# A nanobody at the helix and sheet of a UPF0033 domain

The surface covered by the binder was a stretch of β-sheet, a neighbouring helix and nearby loops on a UPF0033 domain-containing protein from Alphaproteobacteria. All structures and binding outcomes here were estimated by computation, and none was measured.

Target: MKKSDFTGLKCPLPVLKAKRVIKKMKQGESHQFLSDDPGSPIDFSHLCEVENLELNFVKTNGIFLFNIRKR

Starting nanobody: DVQLVESGGGLVQPGGSLRLSCAASGRTFSTSIMGWFRQAPGKAREFVVAINRFDMTLDAVSLEGRFTISRDNAKNTVYLQINSLRPEDTAVYYCASFPQSPRFIPLTEDNVDYWGQGTLVTVSS

Backbone model:
Amino acid sequence: MKKSDFTGLKCPLPVLKAKRVIKKMKQGESHQFLSDDPGSPIDFSHLCEVENLELNFVKTNGIFLFNIRKR
Amino acid sequence: DVQLVESGGGLVQPGGSLRLSCAASGRTFSTSIMGWFRQAPGKAREFVVAINRFDMTLDAVSLEGRFTISRDNAKNTVYLQINSLRPEDTAVYYCASFPQSPRFIPLTEDNVDYWGQGTLVTVSS
């Protein structure tokens, strides 16, 4: 699974950069995004709701890991 | 309701490998997010790894990829493969089931629907 590391970036940059990657994804493709910005859970949840994307995430060692799948 | 039964724990040597199993019963296993947590002696229970219905996995960064989750929907079973075992991996390992949510699913202990009883893994020092 491909990964993009956006740690160190602040809202709204992680979600904006993720949106560019998601635009290039094929149906059924998955991608993991890393962020340490506290606003990312809200930003990524809103993005996935609006774009009808599958989202699971966890916070571990101060880092959010967002797994996104294009339906 | 879902019932989760772990097995496969035991005593292993450092550097060894072990496979844990979690047999699930009840409805919606194949669509559930399944995961593993662990609790070392005297420590809080911590997230290890999870898998969703599309076989997408999330794993704790500190585990350095040594923990691999898989599922077999025909057997309603989730597996945890643990490689390169270290003494600090000694813990009770718990299978967990999370509720389905299309909007927001933080995979934390507080959001677990169902827990297994746990299986003990001991890595000799």
């Amino acid at each position: 699974m491909k990964k993009s590391d956006f740690t160190g970036l602040k809202c709204p940059l992680p979600v904006l950069k993720a949106k560019r990657v998601i635009k290039k994804m094929k149906q059924g493709e998955s991608h993991q995004f890393l962020s340490d910005d506290p606003g990312s859970p809200i930003d990524f949840s809103h993005l996935c709701e609006v774009e009808n994307l599958e989202l699971n995430f966890v916070k571990t060692n101060g880092i959010f890991l967002f797994n996104i799948r294009k339906r | 309701d879902v019932q989760l039964v772990e097995s496969g724990g035991g005593l292993v040597q450092p550097g060894g490998s072990l496979r844990l199993s979690c047999a699930a019963s009840g409805r919606t296993f194949s669509t559930s997010i399944m995961g593993w947590f662990r609790q070392a002696p005297g420590k809080a229970r911590e997230f290890v790894v999870a898998i969703n219905r599309f076989d997408m996995t999330l794993d704790a960064v500190s585990l350095e990829g040594r923990f691999t989750i898989s599922r077999d929907n025909a057997k309603n079973t989730v597996y945890l493969q643990i490689n390169s075992l270290r003494p600090e991996d000694t813990a009770v390992y718990y299978c967990a089931s999370f509720p389905q949510s299309p909007r927001f699913i933080p995979l934390t202990e507080d959001n677990v629907d169902y827990w297994g009883q746990g299986t003990l893994v001991t890595v000799s020092s």

Residues are numbered sequentially along each chain, without an antibody numbering scheme. Each variant was built on the best design up to that point, called the parent sequence.

## The CDR2 and CDR3 loops

Arg53Tyr/Asp59Glu/Arg103Leu changed two CDR2 residues and one in CDR3, whose contacts were unknown because the starting nanobody could not be placed reliably. Against the target, this variant was predicted to perform worse than the parent sequence. Its placement was also uncertain, leaving no structural explanation.

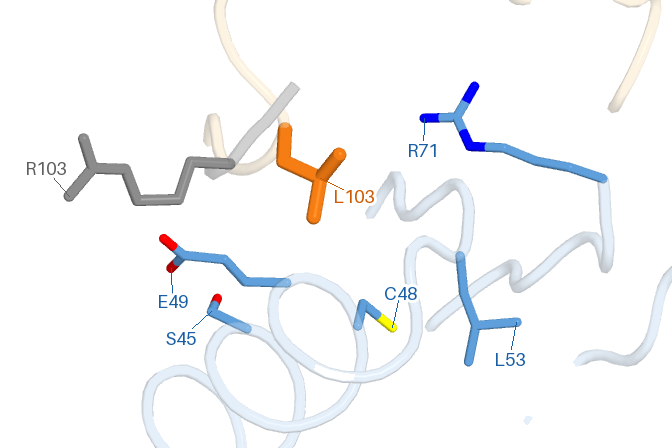
Arg103Leu near target Ser45, Cys48, Glu49, Leu53 and Arg71, with the old side chain gray, the new one orange and target residues blue. In every panel, a dashed line is a polar contact in that particular model; a bond that most other predictions lack is treated as absent in the text.

Met56Asp replaced a CDR2 methionine whose partners were likewise unknown. With it, the binder's modelled hold tightened greatly, and the variant became the parent sequence. In a now well-defined complex, Asp56 formed a salt bridge with target Arg69, hydrogen-bonded to target Ser30 and Asn67, and lay against Met1 and Asn67. A short carboxylate probably suited this polar, positively charged patch far better than a hydrophobic chain.

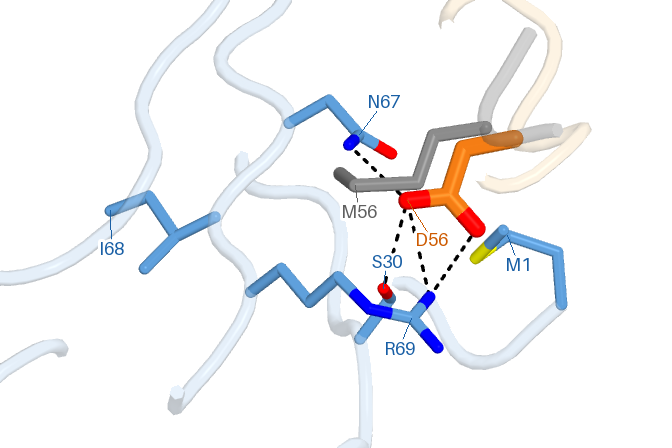
Met56Asp with target Met1, Ser30, Asn67, Ile68 and Arg69.

Ile105Val shortened a CDR3 residue that only grazed target Phe57. The binder bearing it was predicted to engage the target about as tightly as the parent sequence, which was retained. Valine brushed target Leu55, Asn56 and Phe57, so the missing methyl group apparently mattered little.

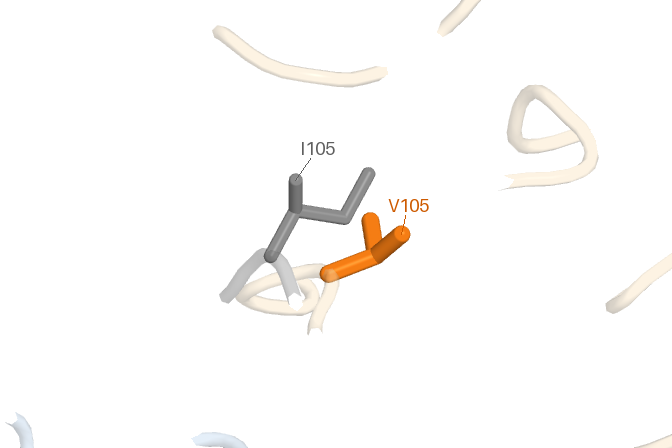
Ile105Val, with no target residue close enough to be drawn.

## The face of the sheet and its edge

Asn52Tyr/Asp56Asn/Leu107Ile altered three contacts. Binder Asn52 had hydrogen-bonded to target Asn56, binder Asp56 had bridged to target Arg69, and CDR3 Leu107 had rested on target Val58 while pairing its backbone with Phe57. The combination was predicted to weaken binding severely. No reliable complex remained, and this variant alone could not apportion the loss.

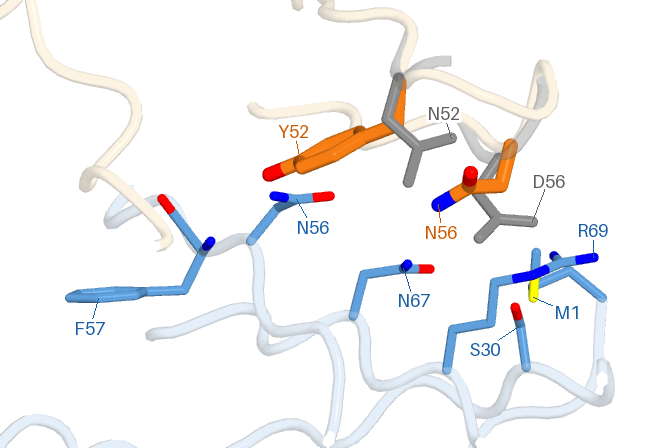
Asp56Asn and Asn52Tyr laid onto the earlier design's pose, with target Met1, Ser30, Asn56, Phe57, Asn67 and Arg69.

Phe54Ser/Asp56Glu/Asp59Ser lay entirely in CDR2. Phe54 had leaned on target Glu54 and Arg69, Asp56 had occupied the patch beside Arg69, and Asp59 had skimmed target Leu65. The variant performed worse than the parent sequence in the predictions. Glu56 kept the hydrogen bonds to target Ser30 and Asn67 but lost the salt bridge and packing, while both serines made only faint contact. The longer acid or the missing ring could have been responsible.

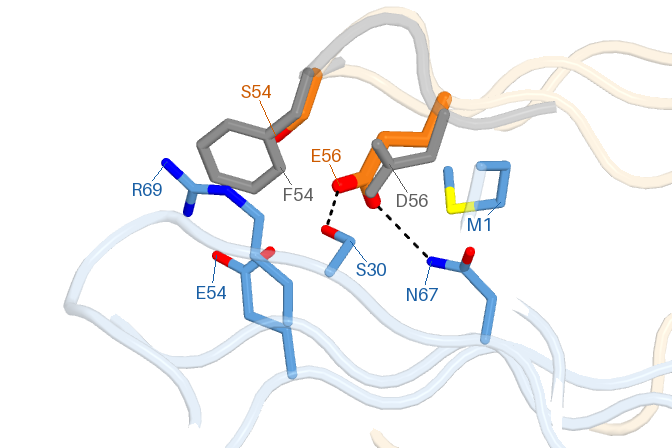
Asp56Glu and Phe54Ser with target Met1, Ser30, Glu54, Asn67 and Arg69.

Leu107Trp enlarged the CDR3 residue beside target Phe57 and Val58. The computed hold loosened. Tryptophan kept the backbone bond and added packing on target Asn56, and binder Arg103 gained hydrogen bonds. However, binder Asp56 left target Met1, and binder Ala60 and Val61 left target Thr60. The bulky ring may have unsettled neighbouring contacts.

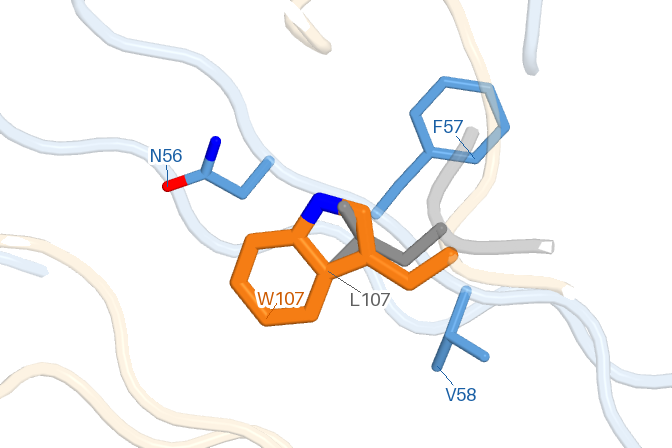
Leu107Trp with target Asn56, Phe57 and Val58.

Leu107Tyr put a different ring in place of the same leucine on target Val58. This binder was expected to engage less tightly than the parent sequence. Tyrosine also reached target Asn56 and kept the backbone bond, and binder Asp56 again lost target Met1. Both results suggested that leucine fitted better than a large aromatic.

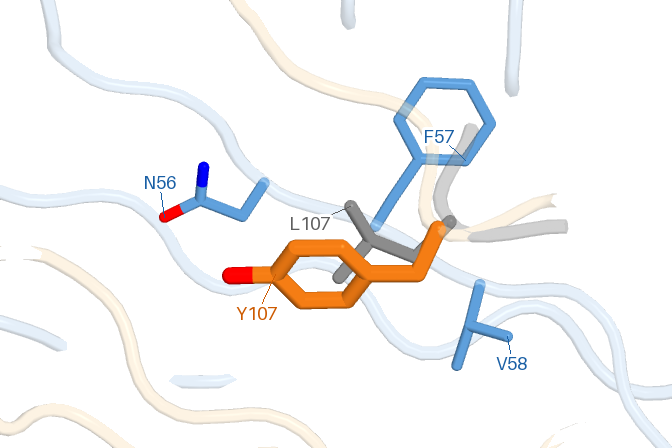
Leu107Tyr with target Asn56, Phe57 and Val58.

Asp56Asn neutralised the binder residue that contacted target Met1, Ser30, Asn67 and Arg69. It was predicted to weaken binding drastically, and the complex became too uncertain to interpret. Asparagine is nearly the same shape as aspartate, so the negative charge was probably essential. This substitution alone could have accounted for the earlier Asn52Tyr/Asp56Asn/Leu107Ile result.

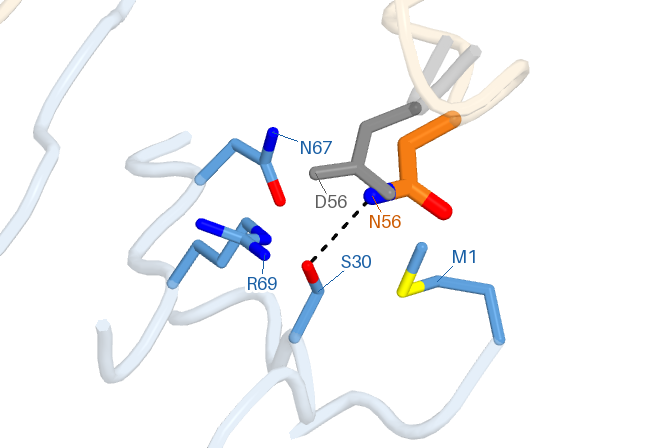
Asp56Asn with target Met1, Ser30, Asn67 and Arg69.

Asn52Thr replaced the CDR2 amide that hydrogen-bonded to target Asn56. Its predicted performance was on par with the parent sequence, which stayed in place. Threonine packed on that asparagine instead, and binder Leu107 lost its packing on target Val58. The hydrogen bond thus seemed dispensable with a small replacement.

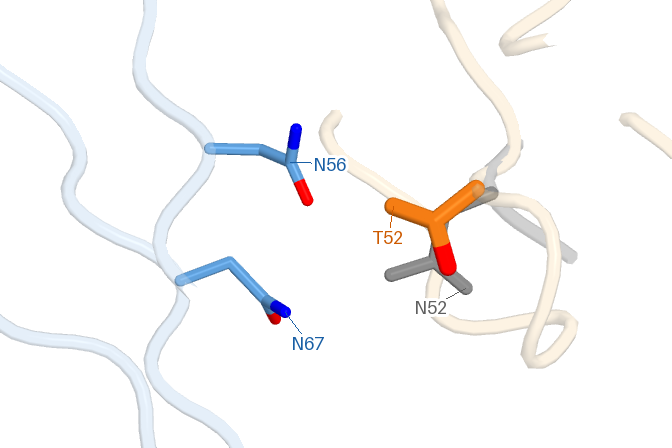
Asn52Thr with target Asn56 and Asn67.

Leu58Tyr changed a CDR2 leucine nestled among target Asn56, Phe57, Leu65 and Asn67. The modelled hold loosened sharply. Tyrosine kept only the two asparagines, binder Asn52 lost its hydrogen bond, and binder Ala60 and Val61 parted from target Thr60. The ring was probably too large to sit where leucine had.

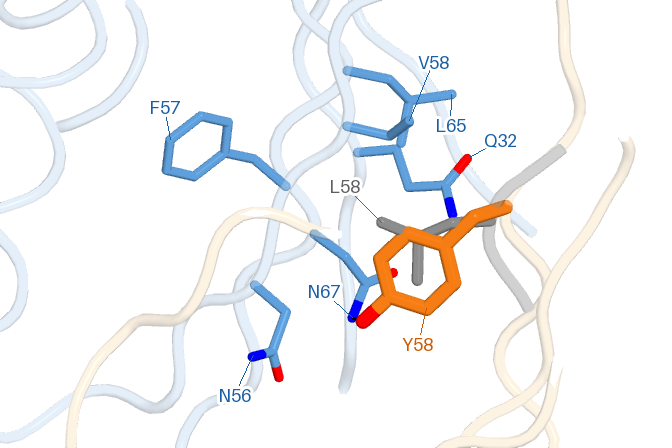
Leu58Tyr with target Gln32, Asn56, Phe57, Val58, Leu65 and Asn67.

## The helix and the adjoining strand

Phe104Asp replaced a CDR3 ring that lay on target Cys48 and Glu49 in the helix and Leu55 in the strand. The binder was predicted to engage about as tightly as the parent sequence, and the substitution was not carried forward. Aspartate packed only on target Ser45, and binder Val61 lost its backbone bond to target Thr60. The contacts did not explain this tolerance.

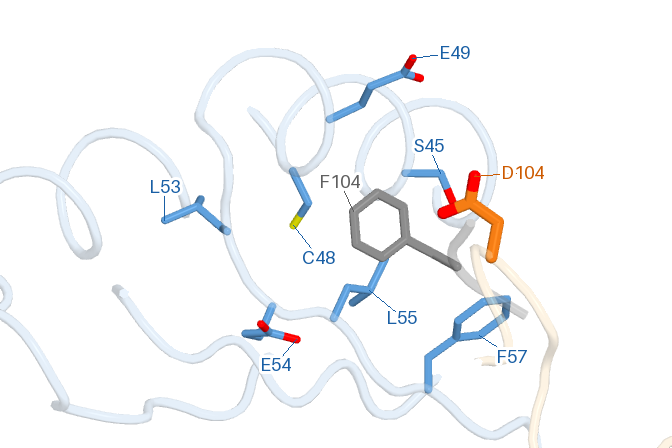
Phe104Asp with target Ser45, Cys48, Glu49, Leu53, Glu54, Leu55 and Phe57.

Leu58Tyr/Arg103Lys/Phe104Tyr changed the leucine on the sheet, an arginine that grazed target Glu49, and the ring against the helix. It was predicted to weaken binding greatly. Tyr104 hydrogen-bonded to the backbone of target Cys48 and Glu49, while Lys103 found no lasting partner. Tyr58 bonded to target Asn67 but again lost Phe57 and Leu65. Given its effect alone, Leu58Tyr was the likeliest cause.

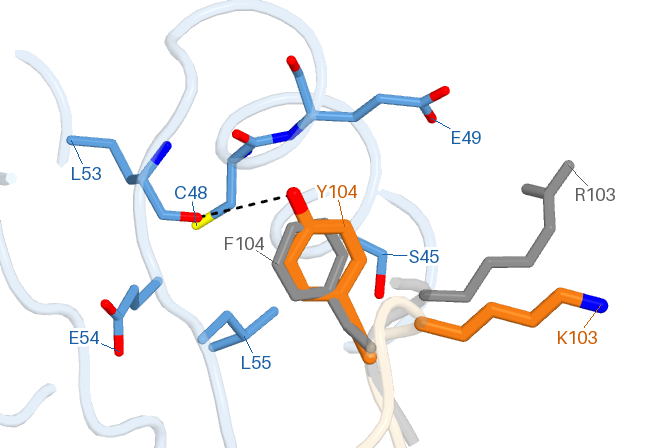
Phe104Tyr and Arg103Lys with target Ser45, Cys48, Glu49, Leu53, Glu54 and Leu55.

Phe54Trp/Phe104Ile/Ile105Val altered the ring on target Glu54 and Arg69, the ring on the helix, and the residue grazing target Phe57. This variant was predicted to outperform the parent sequence and replaced it. Trp54 kept the same partners, Ile104 added target Ser45, and Val105 paired its backbone with target Leu55 and Phe57. Binder Arg103 gained hydrogen bonds to the backbone of target Cys48 and Leu53, although binder Arg53 lost a salt bridge to target Glu54. CDR3 may have settled better along the strand, but no single substitution could be credited.

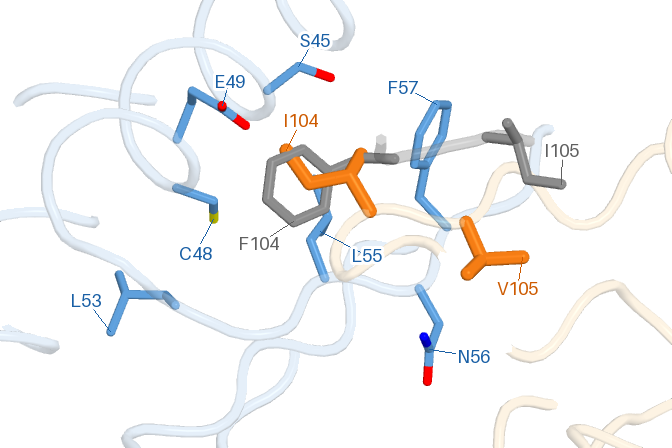
Phe104Ile and Ile105Val with target Ser45, Cys48, Glu49, Leu53, Leu55, Asn56 and Phe57.

Pro102Ser/Thr108Asp changed two CDR3 residues that had no persistent contact with the target. The computed hold tightened, and this variant became the parent sequence. Ser102 remained unengaged, Asp108 just brushed target Val58, and binder Arg103 lost its packing on target Leu53. These contacts did not explain the gain, though an effect on loop shape was possible.

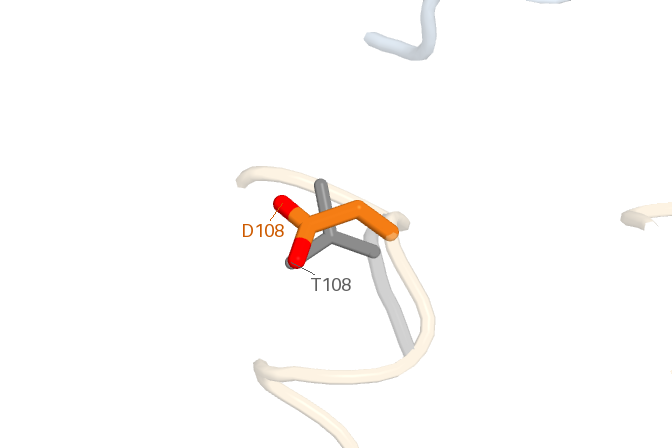
Thr108Asp, with no target residue near enough to be shown.

Thr57Asn/Ile104Phe/Val105Trp changed a CDR2 residue whose backbone bonded to target Gln32, the isoleucine on the helix, and the valine paired with the strand. The binder was predicted to engage less tightly than the parent sequence. Asn57 kept its bond, but Phe104 packed only on target Ser45 and Trp105 lost the backbone pairing. Binder Asp56 also lost its salt bridge, and Arg103 lost hydrogen bonds. The two rings may together have pushed CDR3 off the strand.

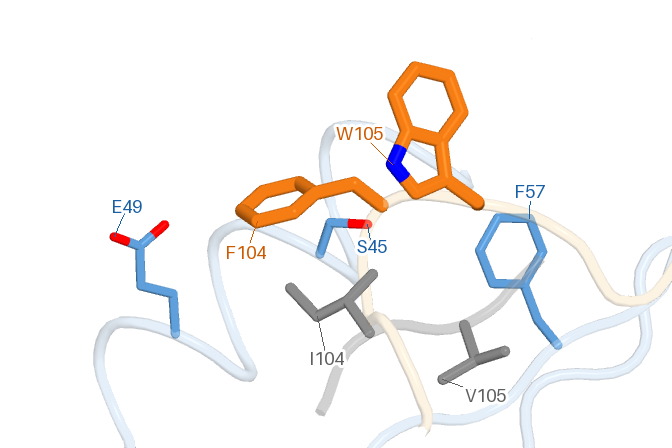
Ile104Phe and Val105Trp with target Ser45, Glu49 and Phe57, the old binder laid onto the new pose.

Ile104Val trimmed the residue touching target Ser45, Cys48, Glu49 and Leu55. It was predicted to leave binding essentially unchanged, and isoleucine was retained. Valine kept only target Glu49 and Leu55, and binder Arg103 lost its bonds to the backbone of target Cys48 and Leu53. As with aspartate earlier, less packing on the helix appeared to cost little.

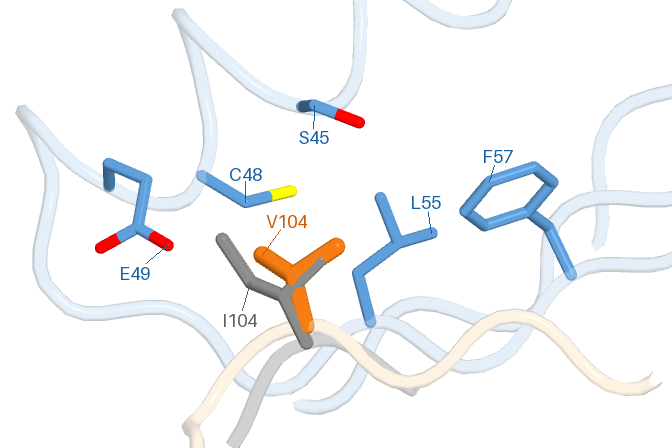
Ile104Val with target Ser45, Cys48, Glu49, Leu55 and Phe57.

## The sheet and its margins

Leu58Phe/Leu107Asn/Asp108Arg replaced the leucine on target Asn56, Leu65 and Asn67, the leucine along target Asn56, Phe57 and Val58, and the aspartate brushing Val58. The variant performed far worse than the parent sequence in the predictions. The binder shifted, and its Asp56 lost the bonds to target Asn67 and Arg69. Phe58 lost target Leu65, Asn107 traded the backbone bond with target Phe57 for a bond to the backbone of Lys59, and Arg108 had no stable partner. A ring at position 58 was again suspect, though not isolated here.

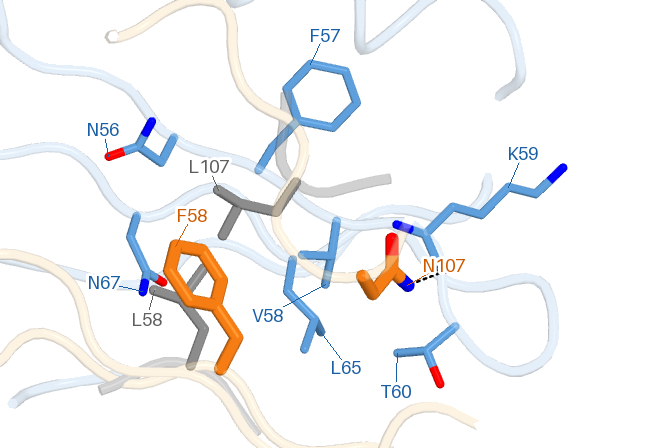
Leu58Phe and Leu107Asn with target Asn56, Phe57, Val58, Lys59, Thr60, Leu65 and Asn67.

Trp54Met/Ile104Val changed the ring on target Glu54 and Arg69 and the isoleucine on the helix. The modelled hold loosened. Met54 kept only target Arg69 and Val104 only target Leu55, although binder Arg53 regained its salt bridge. Since Ile104Val alone had been neutral, losing the broad tryptophan surface probably drove the decline.

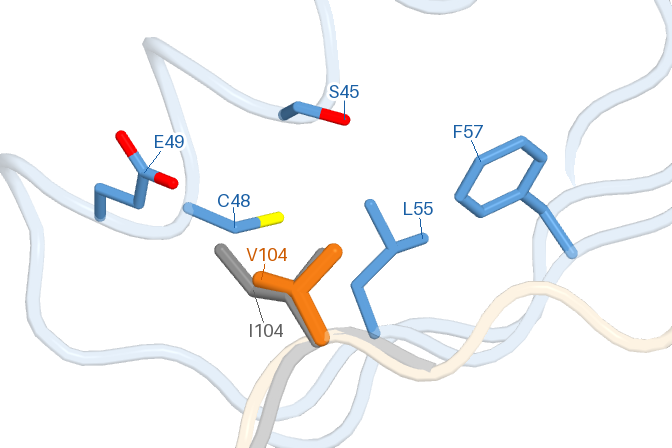
Ile104Val with target Ser45, Cys48, Glu49, Leu55 and Phe57.

Asp59Arg reversed the charge of a CDR2 residue that formed a salt bridge with target Lys3. The binder was expected to engage about as tightly as the parent sequence, which was kept. Arginine merely skimmed target Leu65, suggesting that the bridge had contributed little.

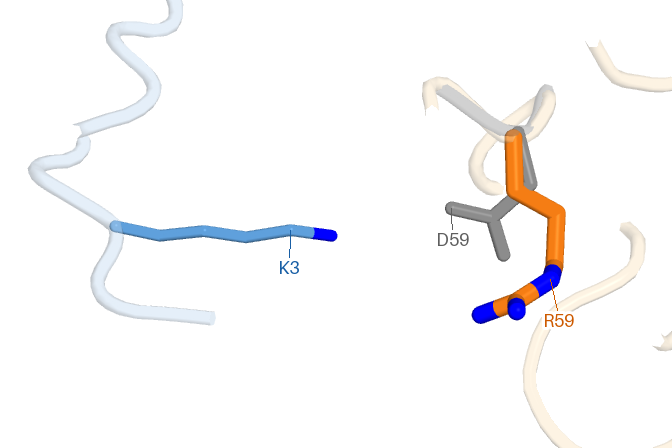
Asp59Arg with target Lys3.

## The whole interface

The best design carried Phe54Trp/Met56Asp/Pro102Ser/Phe104Ile/Ile105Val/Thr108Asp. It was predicted to bind far better than the starting nanobody, with a confidently modelled interface.

Final nanobody: DVQLVESGGGLVQPGGSLRLSCAASGRTFSTSIMGWFRQAPGKAREFVVAINRWDDTLDAVSLEGRFTISRDNAKNTVYLQINSLRPEDTAVYYCASFPQSSRIVPLDEDNVDYWGQGTLVTVSS

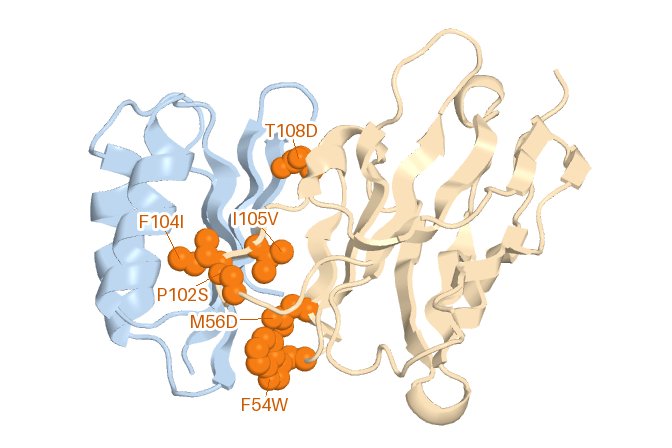
The whole final complex, with the target pale blue, the binder pale orange and side chains that differ from the start as orange spheres.

Above all, the predictions favored aspartate at binder position 56, facing target Ser30, Asn67 and Arg69. They favored leucine at binder positions 58 and 107 on the sheet and, less directly, an aromatic at 54 over target Glu54 and Arg69.

In the favored CDR3, the backbone of Arg103, Val105 and Leu107 paired with target Leu55 and Phe57, while the Arg103 side chain bonded to backbone near the helix end. Ser102 and Asp108 helped as a pair, for unclear reasons. Binder positions 52, 59 and 104 tolerated the single substitutions tried.

The predictions argued against neutralising binder position 56, placing large rings at 58 or 107 and, more tentatively, adding bulk at 104 and 105 together. New contacts were a poor trade when existing ones on the sheet were lost.